# Substitutions in a minibinder against a Mut7-C RNase domain protein

The target was a Mut7-C RNase domain-containing protein from Halobacteria.

Target sequence: MARRLLLDVMLGKLARYLRMCGYDAAYALDHGVEADDDVLALARDEDRQLVTRDRQLAERAPGGVHVGSREIEDQLRELRREGFELTLSDRPTRCGRCNGRVEPVDAGEAVPDYAPDPADTPCHRCRDCGQVFWKGSHWDDVRERLARL

Starting binder sequence: GEEEREREIEEAVDLQVELAKGKNLGVAELKNILSSMSPEDLATFLLRFKEKVKEELGSSEEIAEQRMLNTIYDMEWMLPKSKVEKVRELVR

Structure prediction before any mutation:
């Protein structure tokens, strides 16, 4: 995945999907950025391709991508038409929560109560925020949604 | 008891607001606290968080709603589907 992305304020769910697909996908609200001019500045300063529902904002950003729909499946279809590969990574590399890098959790490591035992289920932990991820029912739901596109 | 439950909700709200400010601390602690809550306590947490970001961050109603929705999306990783669906009903 060569694209470095910035998702506009209203695209929080799409940002999470793109991270699960392995994209480096920053999200404006994670950076405390809400105003259009600040979004454009962040995209420029970090050399990121803006994705937004605002057509005019997308036109102002070099290489900006407009997604018109409010619905996640339609947004994903729009991105596929723009050449995005939308499959879940075999080896997770990005935190769905914060875009940080994830690392495998060792079988003997302590994990939060919400996570399965790493000895039983391969887990990954975000280096930045500490959230633990694994291929459970949520992963399967996302995979099935992506397969239906 | 009730006093401890209220303290936990307040702590979770404070942590979530700090994350909204761009801090990247306490996410694992926050997730542990949230994982032990009832759907009713989770709904209370979400609604207080939504009001707090308007008050402290100046978020518009639309952005505050989006911040709440993002938090619910993140719960899908850690909570049973039926629990998250009940939480959605309670905050509607």
């Amino acid at each position: 995945m060569a694209r470095r992305l910035l998702l506009d304020v209203m695209l929080g769910k799409l940002a999470r999907y793109l991270r699960m697909c392995g994209y480096d996908a920053a999200y404006a609200l994670d950076h405390g950025v809400e105003a259009d001019d600040d979004v454009l500045a962040l995209a420029r300063d970090e050399d990121r391709q803006l994705v937004t529902r605002d057509r005019q904002l997308a036109e102002r950003a070099p290489g900006g991508v407009h997604v018109g729909s409010r619905e996640i499946e339609d947004q994903l279809r729009e991105l596929r038409r723009e050449g995005f590969e939308l499959t879940l990574s075999d080896r997770p590399t990005r935190c769905g929560r914060c875009n940080g890098r994830v690392e495998p959790v060792d079988a003997g490591e302590a994990v939060p109560d919400y996570a399965p035992d790493p000895a039983d289920t391969p887990c990954h932990r975000c280096r930045d925020c500490g959230q633990v991820f694994w291929k459970g029912s949520h992963w399967d739901d996302v995979r099935e949604r992506l397969a239906r596109l | 008891g009730e006093e401890e439950r209220e303290r936990e909700i307040e702590e979770a709200v404070d942590l979530q607001v700090e994350l909204a400010k761009g801090k990247n601390l306490g996410v694992a602690e926050l997730k542990n606290i949230l994982s032990s809550m009832s759907p009713e306590d989770l709904a209370t947490f979400l609604l207080r968080f939504k009001e707090k970001v308007k008050e402290e961050l100046g978020s518009s109603e639309e952005i505050a709603e989006q911040r709440m929705l993002n938090t619910i999306y993140d719960m899908e990783w850690m909570l049973p589907k039926s629990k998250v669906e009940k939480v959605r009903e309670l905050v509607r």

All structures and binding outcomes here came from computation, not from measurement.

## 1. R67Y

With R67Y, the modelled complex seemed about as tightly bound as the starting design, which remained the incumbent. In the binder's fourth helix, R67 had rested against target L29 and formed a salt bridge with target E34. Tyrosine kept only the L29 contact, suggesting that the charge pair was dispensable.

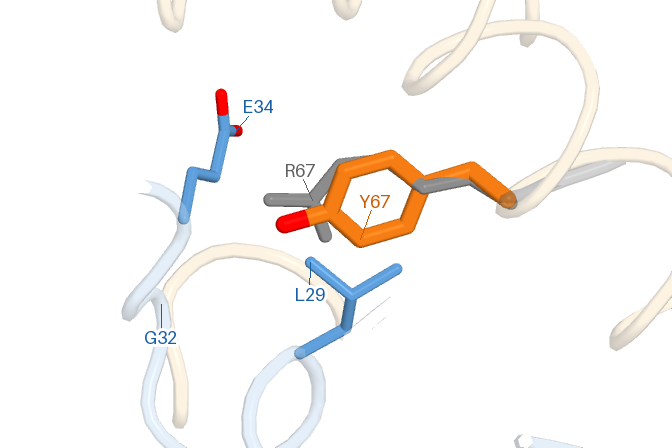
R67Y beside target L29, G32 and E34, with the old side chain gray, the new one orange and target residues blue. Dashes in these pictures mark polar contacts in a single prediction; only those that persist from model to model count as bonds in the text.

## 2. N32S and N70R

The binder with N32S and N70R was predicted to fall far short of the incumbent. In the second helix, serine lost N32's hydrogen bond to the backbone of target D113. In the fourth, arginine gave up N70's hydrogen bond to target Y27 and, despite pairing with target D30, sat near target R16, R19 and R97. Repulsion among arginines was a plausible cause, although neither substitution was tested alone.

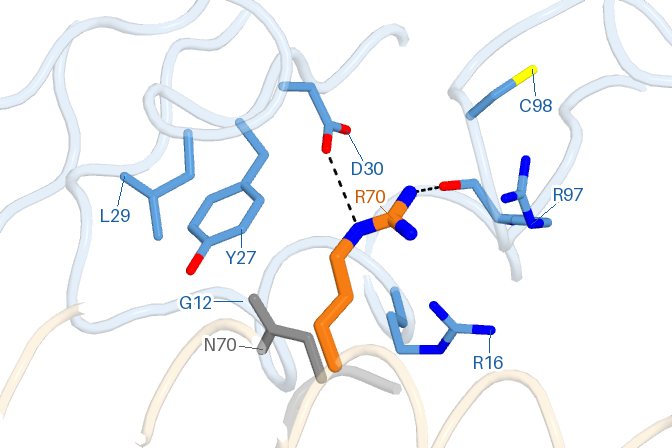
N70R with target R16, Y27, D30 and R97.

## 3. S35D and D74E

S35D with D74E probably made a worse binder, according to the prediction. D35, in the second helix, leaned more fully on target Y114, while E74, in the fourth, preserved the salt bridges to target R16 and R97. The contacts did not explain the decline.

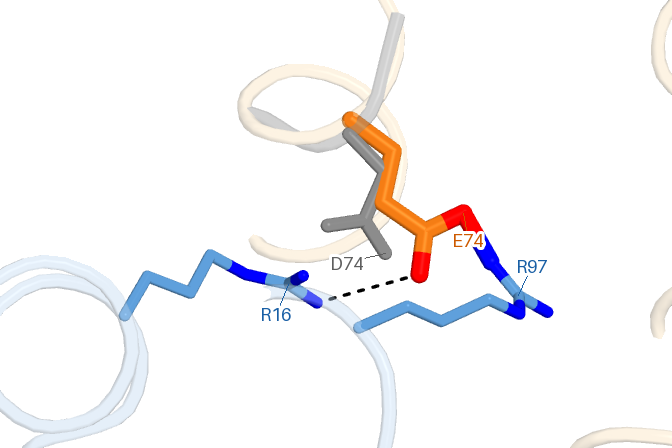
D74E with target R16 and R97.

## 4. S59R

With S59R, the binder's computed hold on the target was essentially unchanged. This loop position exchanged a hydrogen bond to target E34 for a salt bridge, but binder R67 lost its own bridge to E34. One arginine may simply have taken over from another.

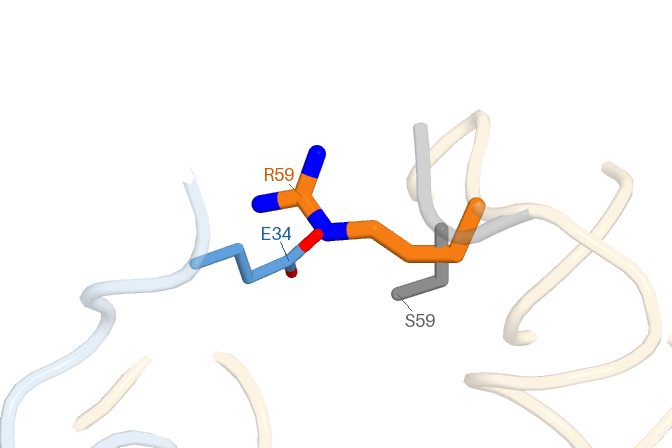
S59R beside target E34.

## 5. I63K

With I63K, the modelled complex seemed more loosely bound. From the fourth helix, I63 had nestled against target V9, L29 and E34, and lysine lost the L29 contact. A branched hydrocarbon probably suited this partly nonpolar patch better than a flexible cation did, even with an acid nearby.

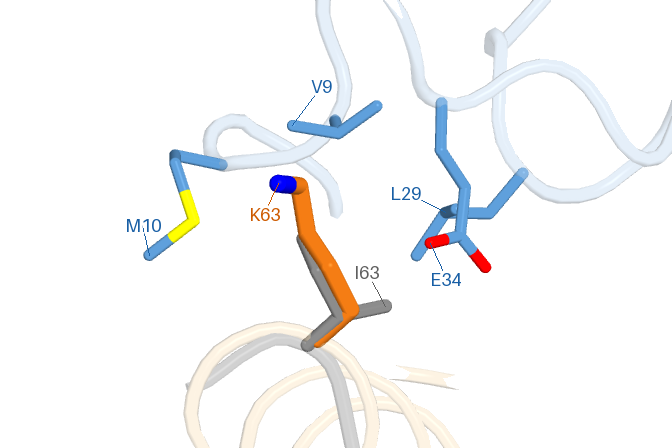
I63K with target V9, M10, L29 and E34.

## 6. D74S

The D74S variant was predicted to underperform the incumbent. Short, neutral serine only grazed target R16 and R97, with which aspartate had formed salt bridges. Because this substitution came alone, it gave good grounds to infer that those charge pairs mattered.

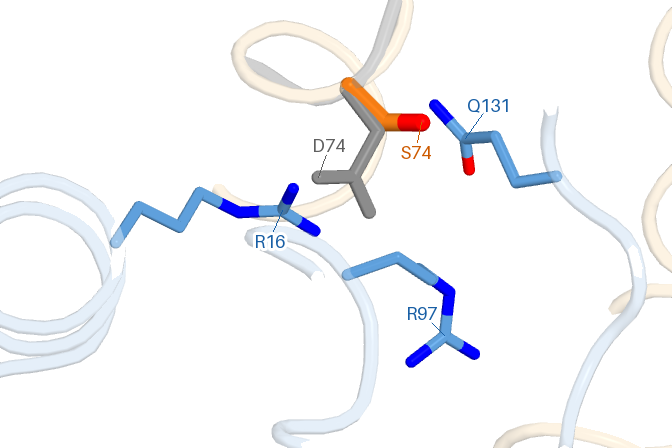
D74S with target R16, R97 and Q131.

## 7. R67L

R67L was computed to be a roughly neutral change. Like tyrosine earlier, leucine stayed against target L29 and surrendered the salt bridge to target E34. Arginine's long hydrocarbon stem can serve as a nonpolar surface, which may be why such different side chains were interchangeable.

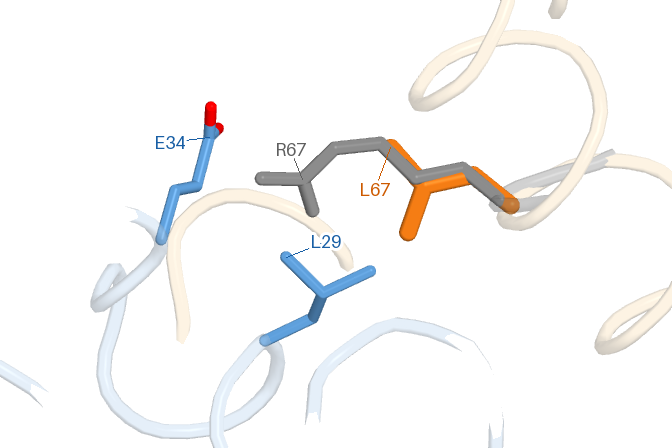
R67L with target L29 and E34.

## 8. E76T and W77F

With E76T and W77F, the binder's predicted hold tightened, and this variant became the incumbent. Both positions lay in the fourth helix. Threonine kept glutamate's contact with target H138 and added a hydrogen bond to it.

W77 had lain against target M20, F133 and H138. The smaller phenylalanine left M20 but also reached target G96, R97 and Q131, with a backbone hydrogen bond to Q131. Binder K31 gained a hydrogen bond to Q131 as well. Smaller side chains may have let the helix settle more snugly, but the credit belonged to the pair.

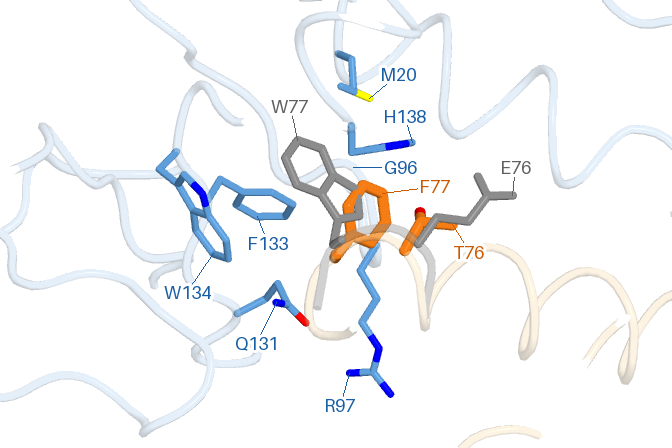
W77F and E76T with target M20, R97, Q131, F133 and H138.

## 9. N70S and F77G

With N70S and F77G, the modelled complex seemed far more loosely bound. Serine lost the hydrogen bond to target Y27, and glycine removed the ring that had touched target F133, H138 and their neighbours. Glycine also tends to destabilize helices. Any of these effects could have contributed.

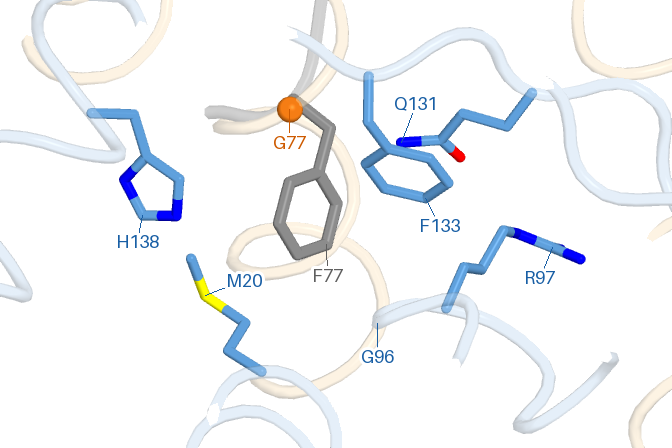
F77G with target G96, R97, Q131, F133 and H138.

## 10. L19K and I63Y

The binder with L19K and I63Y was predicted to trail the incumbent by a wide margin. In the first helix, L19 had only brushed target R97, whereas lysine put a like charge against it. Y63 lost target L29 and lay against target V9, M10 and E34. Repulsion, a poorly fitting ring or both may have been responsible.

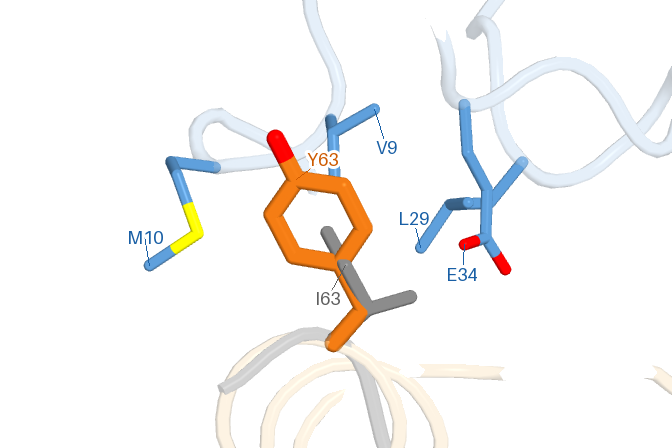
I63Y with target V9, M10, L29 and E34.

## 11. K81E

K81E was probably neutral for binding, by the computation. Reversing this charge in the fifth helix removed a salt bridge to target D141 and left the residue without a lasting partner on the target. That bridge apparently contributed little.

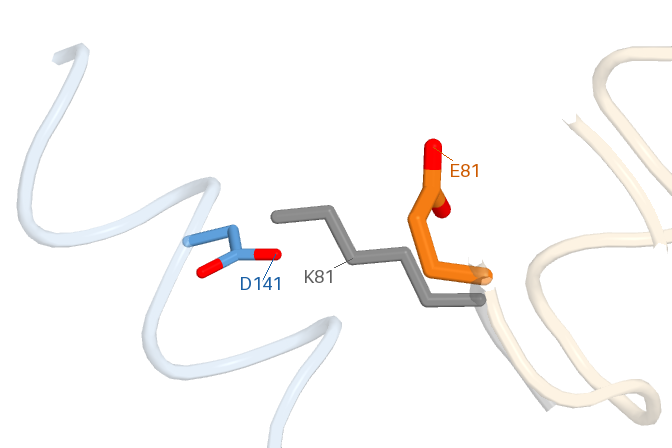
K81E beside target D141.

## 12. A28N

With A28N, the binder's computed grip tightened, and the substitution joined E76T and W77F in the incumbent. In the second helix, alanine had made no persistent contact with the target. Asparagine reached target P112 and Y114, hydrogen bonding to Y114 and to the backbone of target G130. Nearby, binder N32 gained a hydrogen bond to the backbone of target D113. An amide can both donate and accept hydrogen bonds, which probably helped it link these stretches of the target.

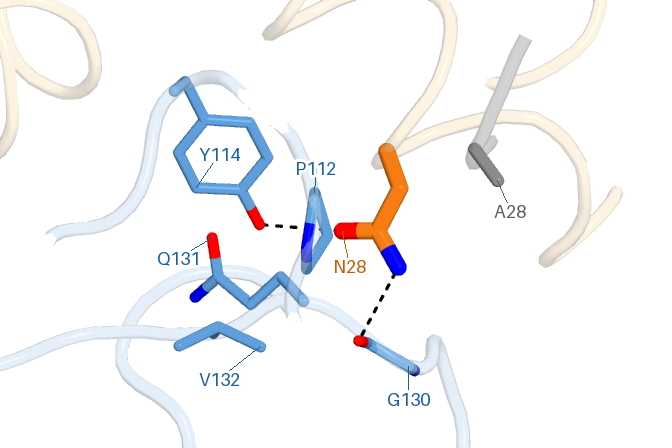
A28N with target P112, Y114, G130, Q131 and V132.

## 13. L19F and I63E

With L19F and I63E, the modelled complex seemed about as tightly bound as the incumbent, and neither was kept. F19 settled against target R97 and C98. E63 retained target L29 but lost target V9 and brought a like charge near target E34. A gain may have offset a loss, or both changes may have mattered little.

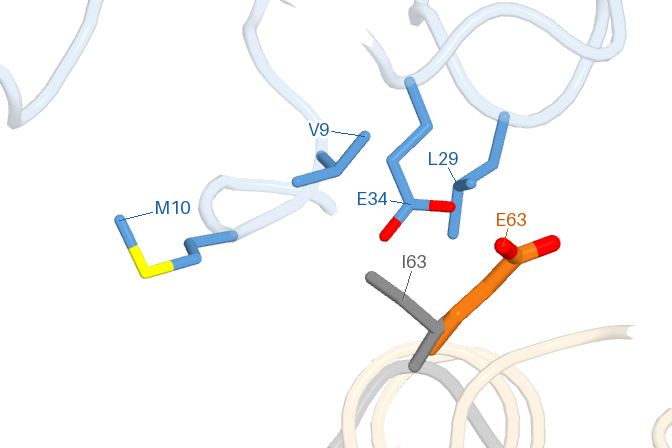
I63E with target V9, M10, L29 and E34.

## 14. G22N and D74Y

The variant with G22N and D74Y was predicted to bind far more weakly than the incumbent. N22, in a binder loop, found no stable partner on the target. Y74 touched target R97 and hydrogen bonded to its backbone, but the salt bridges to target R16 and R97 disappeared. Given D74S, the missing charge was a likely contributor, although replacing a loop glycine could also have been costly.

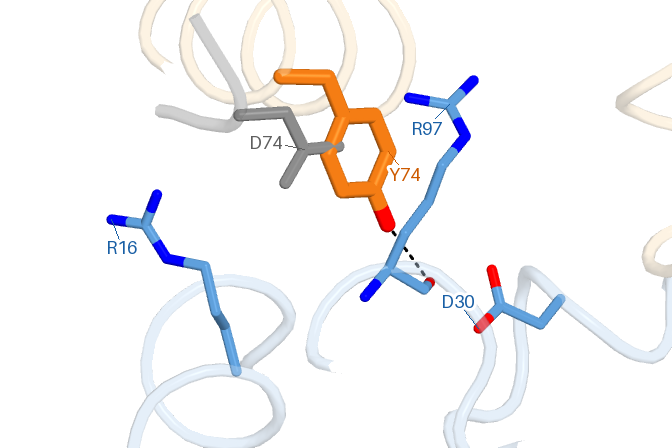
D74Y with target R16, D30 and R97.

## 15. L19M and Q66F

L19M with Q66F made little predicted difference, so the incumbent stood. Methionine, like leucine, only skimmed target R97. In the fourth helix, F66 kept glutamine's contact with target M10 and added target V9, while binder E62 lost M10. The ring may have redistributed the packing without improving it.

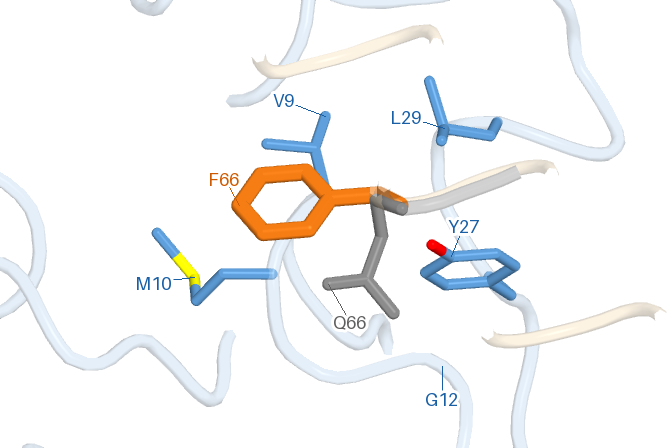
Q66F with target V9, M10, G12, Y27 and L29.

## 16. N32K and D74I

With N32K and D74I, the binder's predicted hold loosened sharply. Lysine lost N32's hydrogen bonds to the backbone of target D113 and Y114. Isoleucine still touched target R16 and R97 but could not pair with their charges, and binder T76 lost its hydrogen bond to target H138. Nonpolar contact apparently could not replace these polar interactions, though each substitution's share remained unknown.

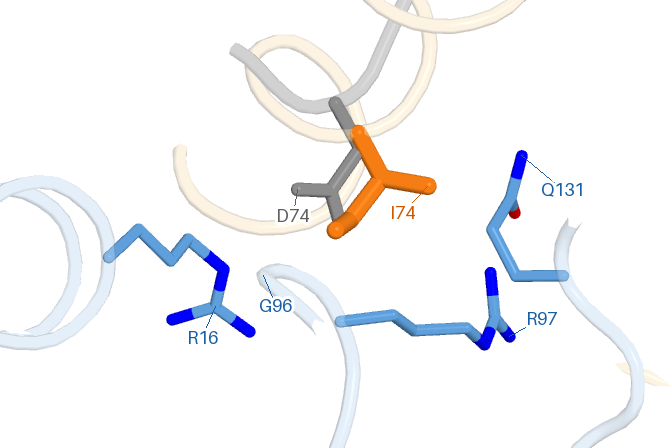
D74I with target R16, G96, R97 and Q131.

## 17. Y73P and M78F

With Y73P and M78F, the modelled complex seemed more loosely bound. Y73 had spread across target K13, R16, Y17 and H138, hydrogen bonding to the last, whereas proline touched only R16. Proline also lacks the backbone NH that helps hold a helix together. F78 kept methionine's contacts with target Y114 and W134, so Y73P was the likelier cause, though it was not tested alone.

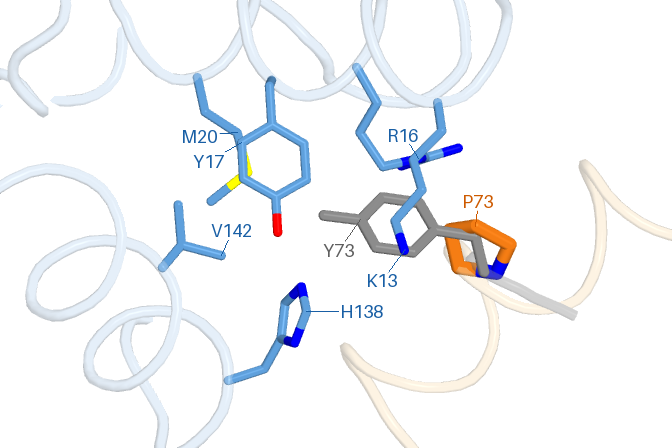
Y73P with target K13, R16, Y17 and H138.

## The final design and what the target favored

The best design came from variant 12 and carried A28N, E76T and W77F. It was predicted to bind far better than the starting design, and its interface was modelled with confidence.

Final binder sequence: GEEEREREIEEAVDLQVELAKGKNLGVNELKNILSSMSPEDLATFLLRFKEKVKEELGSSEEIAEQRMLNTIYDMTFMLPKSKVEKVRELVR

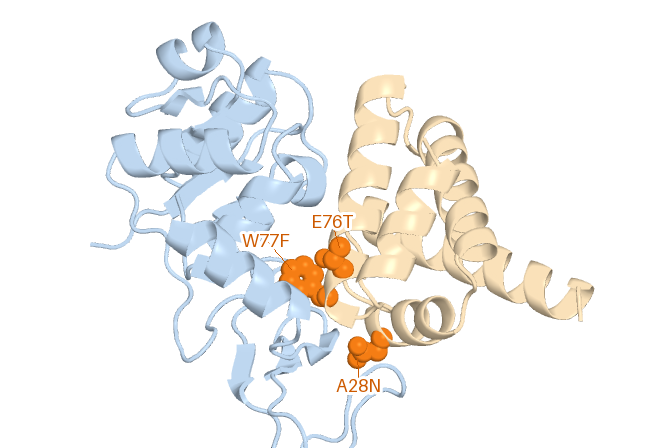
The whole final complex, with the target pale blue, the binder pale orange and the side chains that differ from the start as orange spheres.

The binder's second and fourth helices carried most of the interface. On the second, the predictions favored asparagine at 28, bonding to target Y114 and G130, and were consistent with keeping N32 against the target backbone. On the fourth, they favored aspartate at 74, facing target R16 and R97: every variant that replaced it fared worse, even one with glutamate. They also favored threonine at 76 together with phenylalanine at 77, whose ring lay against target M20 and H138 in the final model. Paired substitutions gave less direct support for the amide of N70 and the aromatic ring of Y73. Isoleucine suited binder position 63, where the variants that lost its contact with target L29 declined.

The predictions disfavored lysine at binder position 63, along with variants that put positive charge at 19 or 70 near the target's arginines, or glycine or proline in place of the fourth helix's aromatic residues. Binder positions 59, 67 and 81 tolerated the substitutions tried, so their salt bridges appeared much less valuable than those of D74.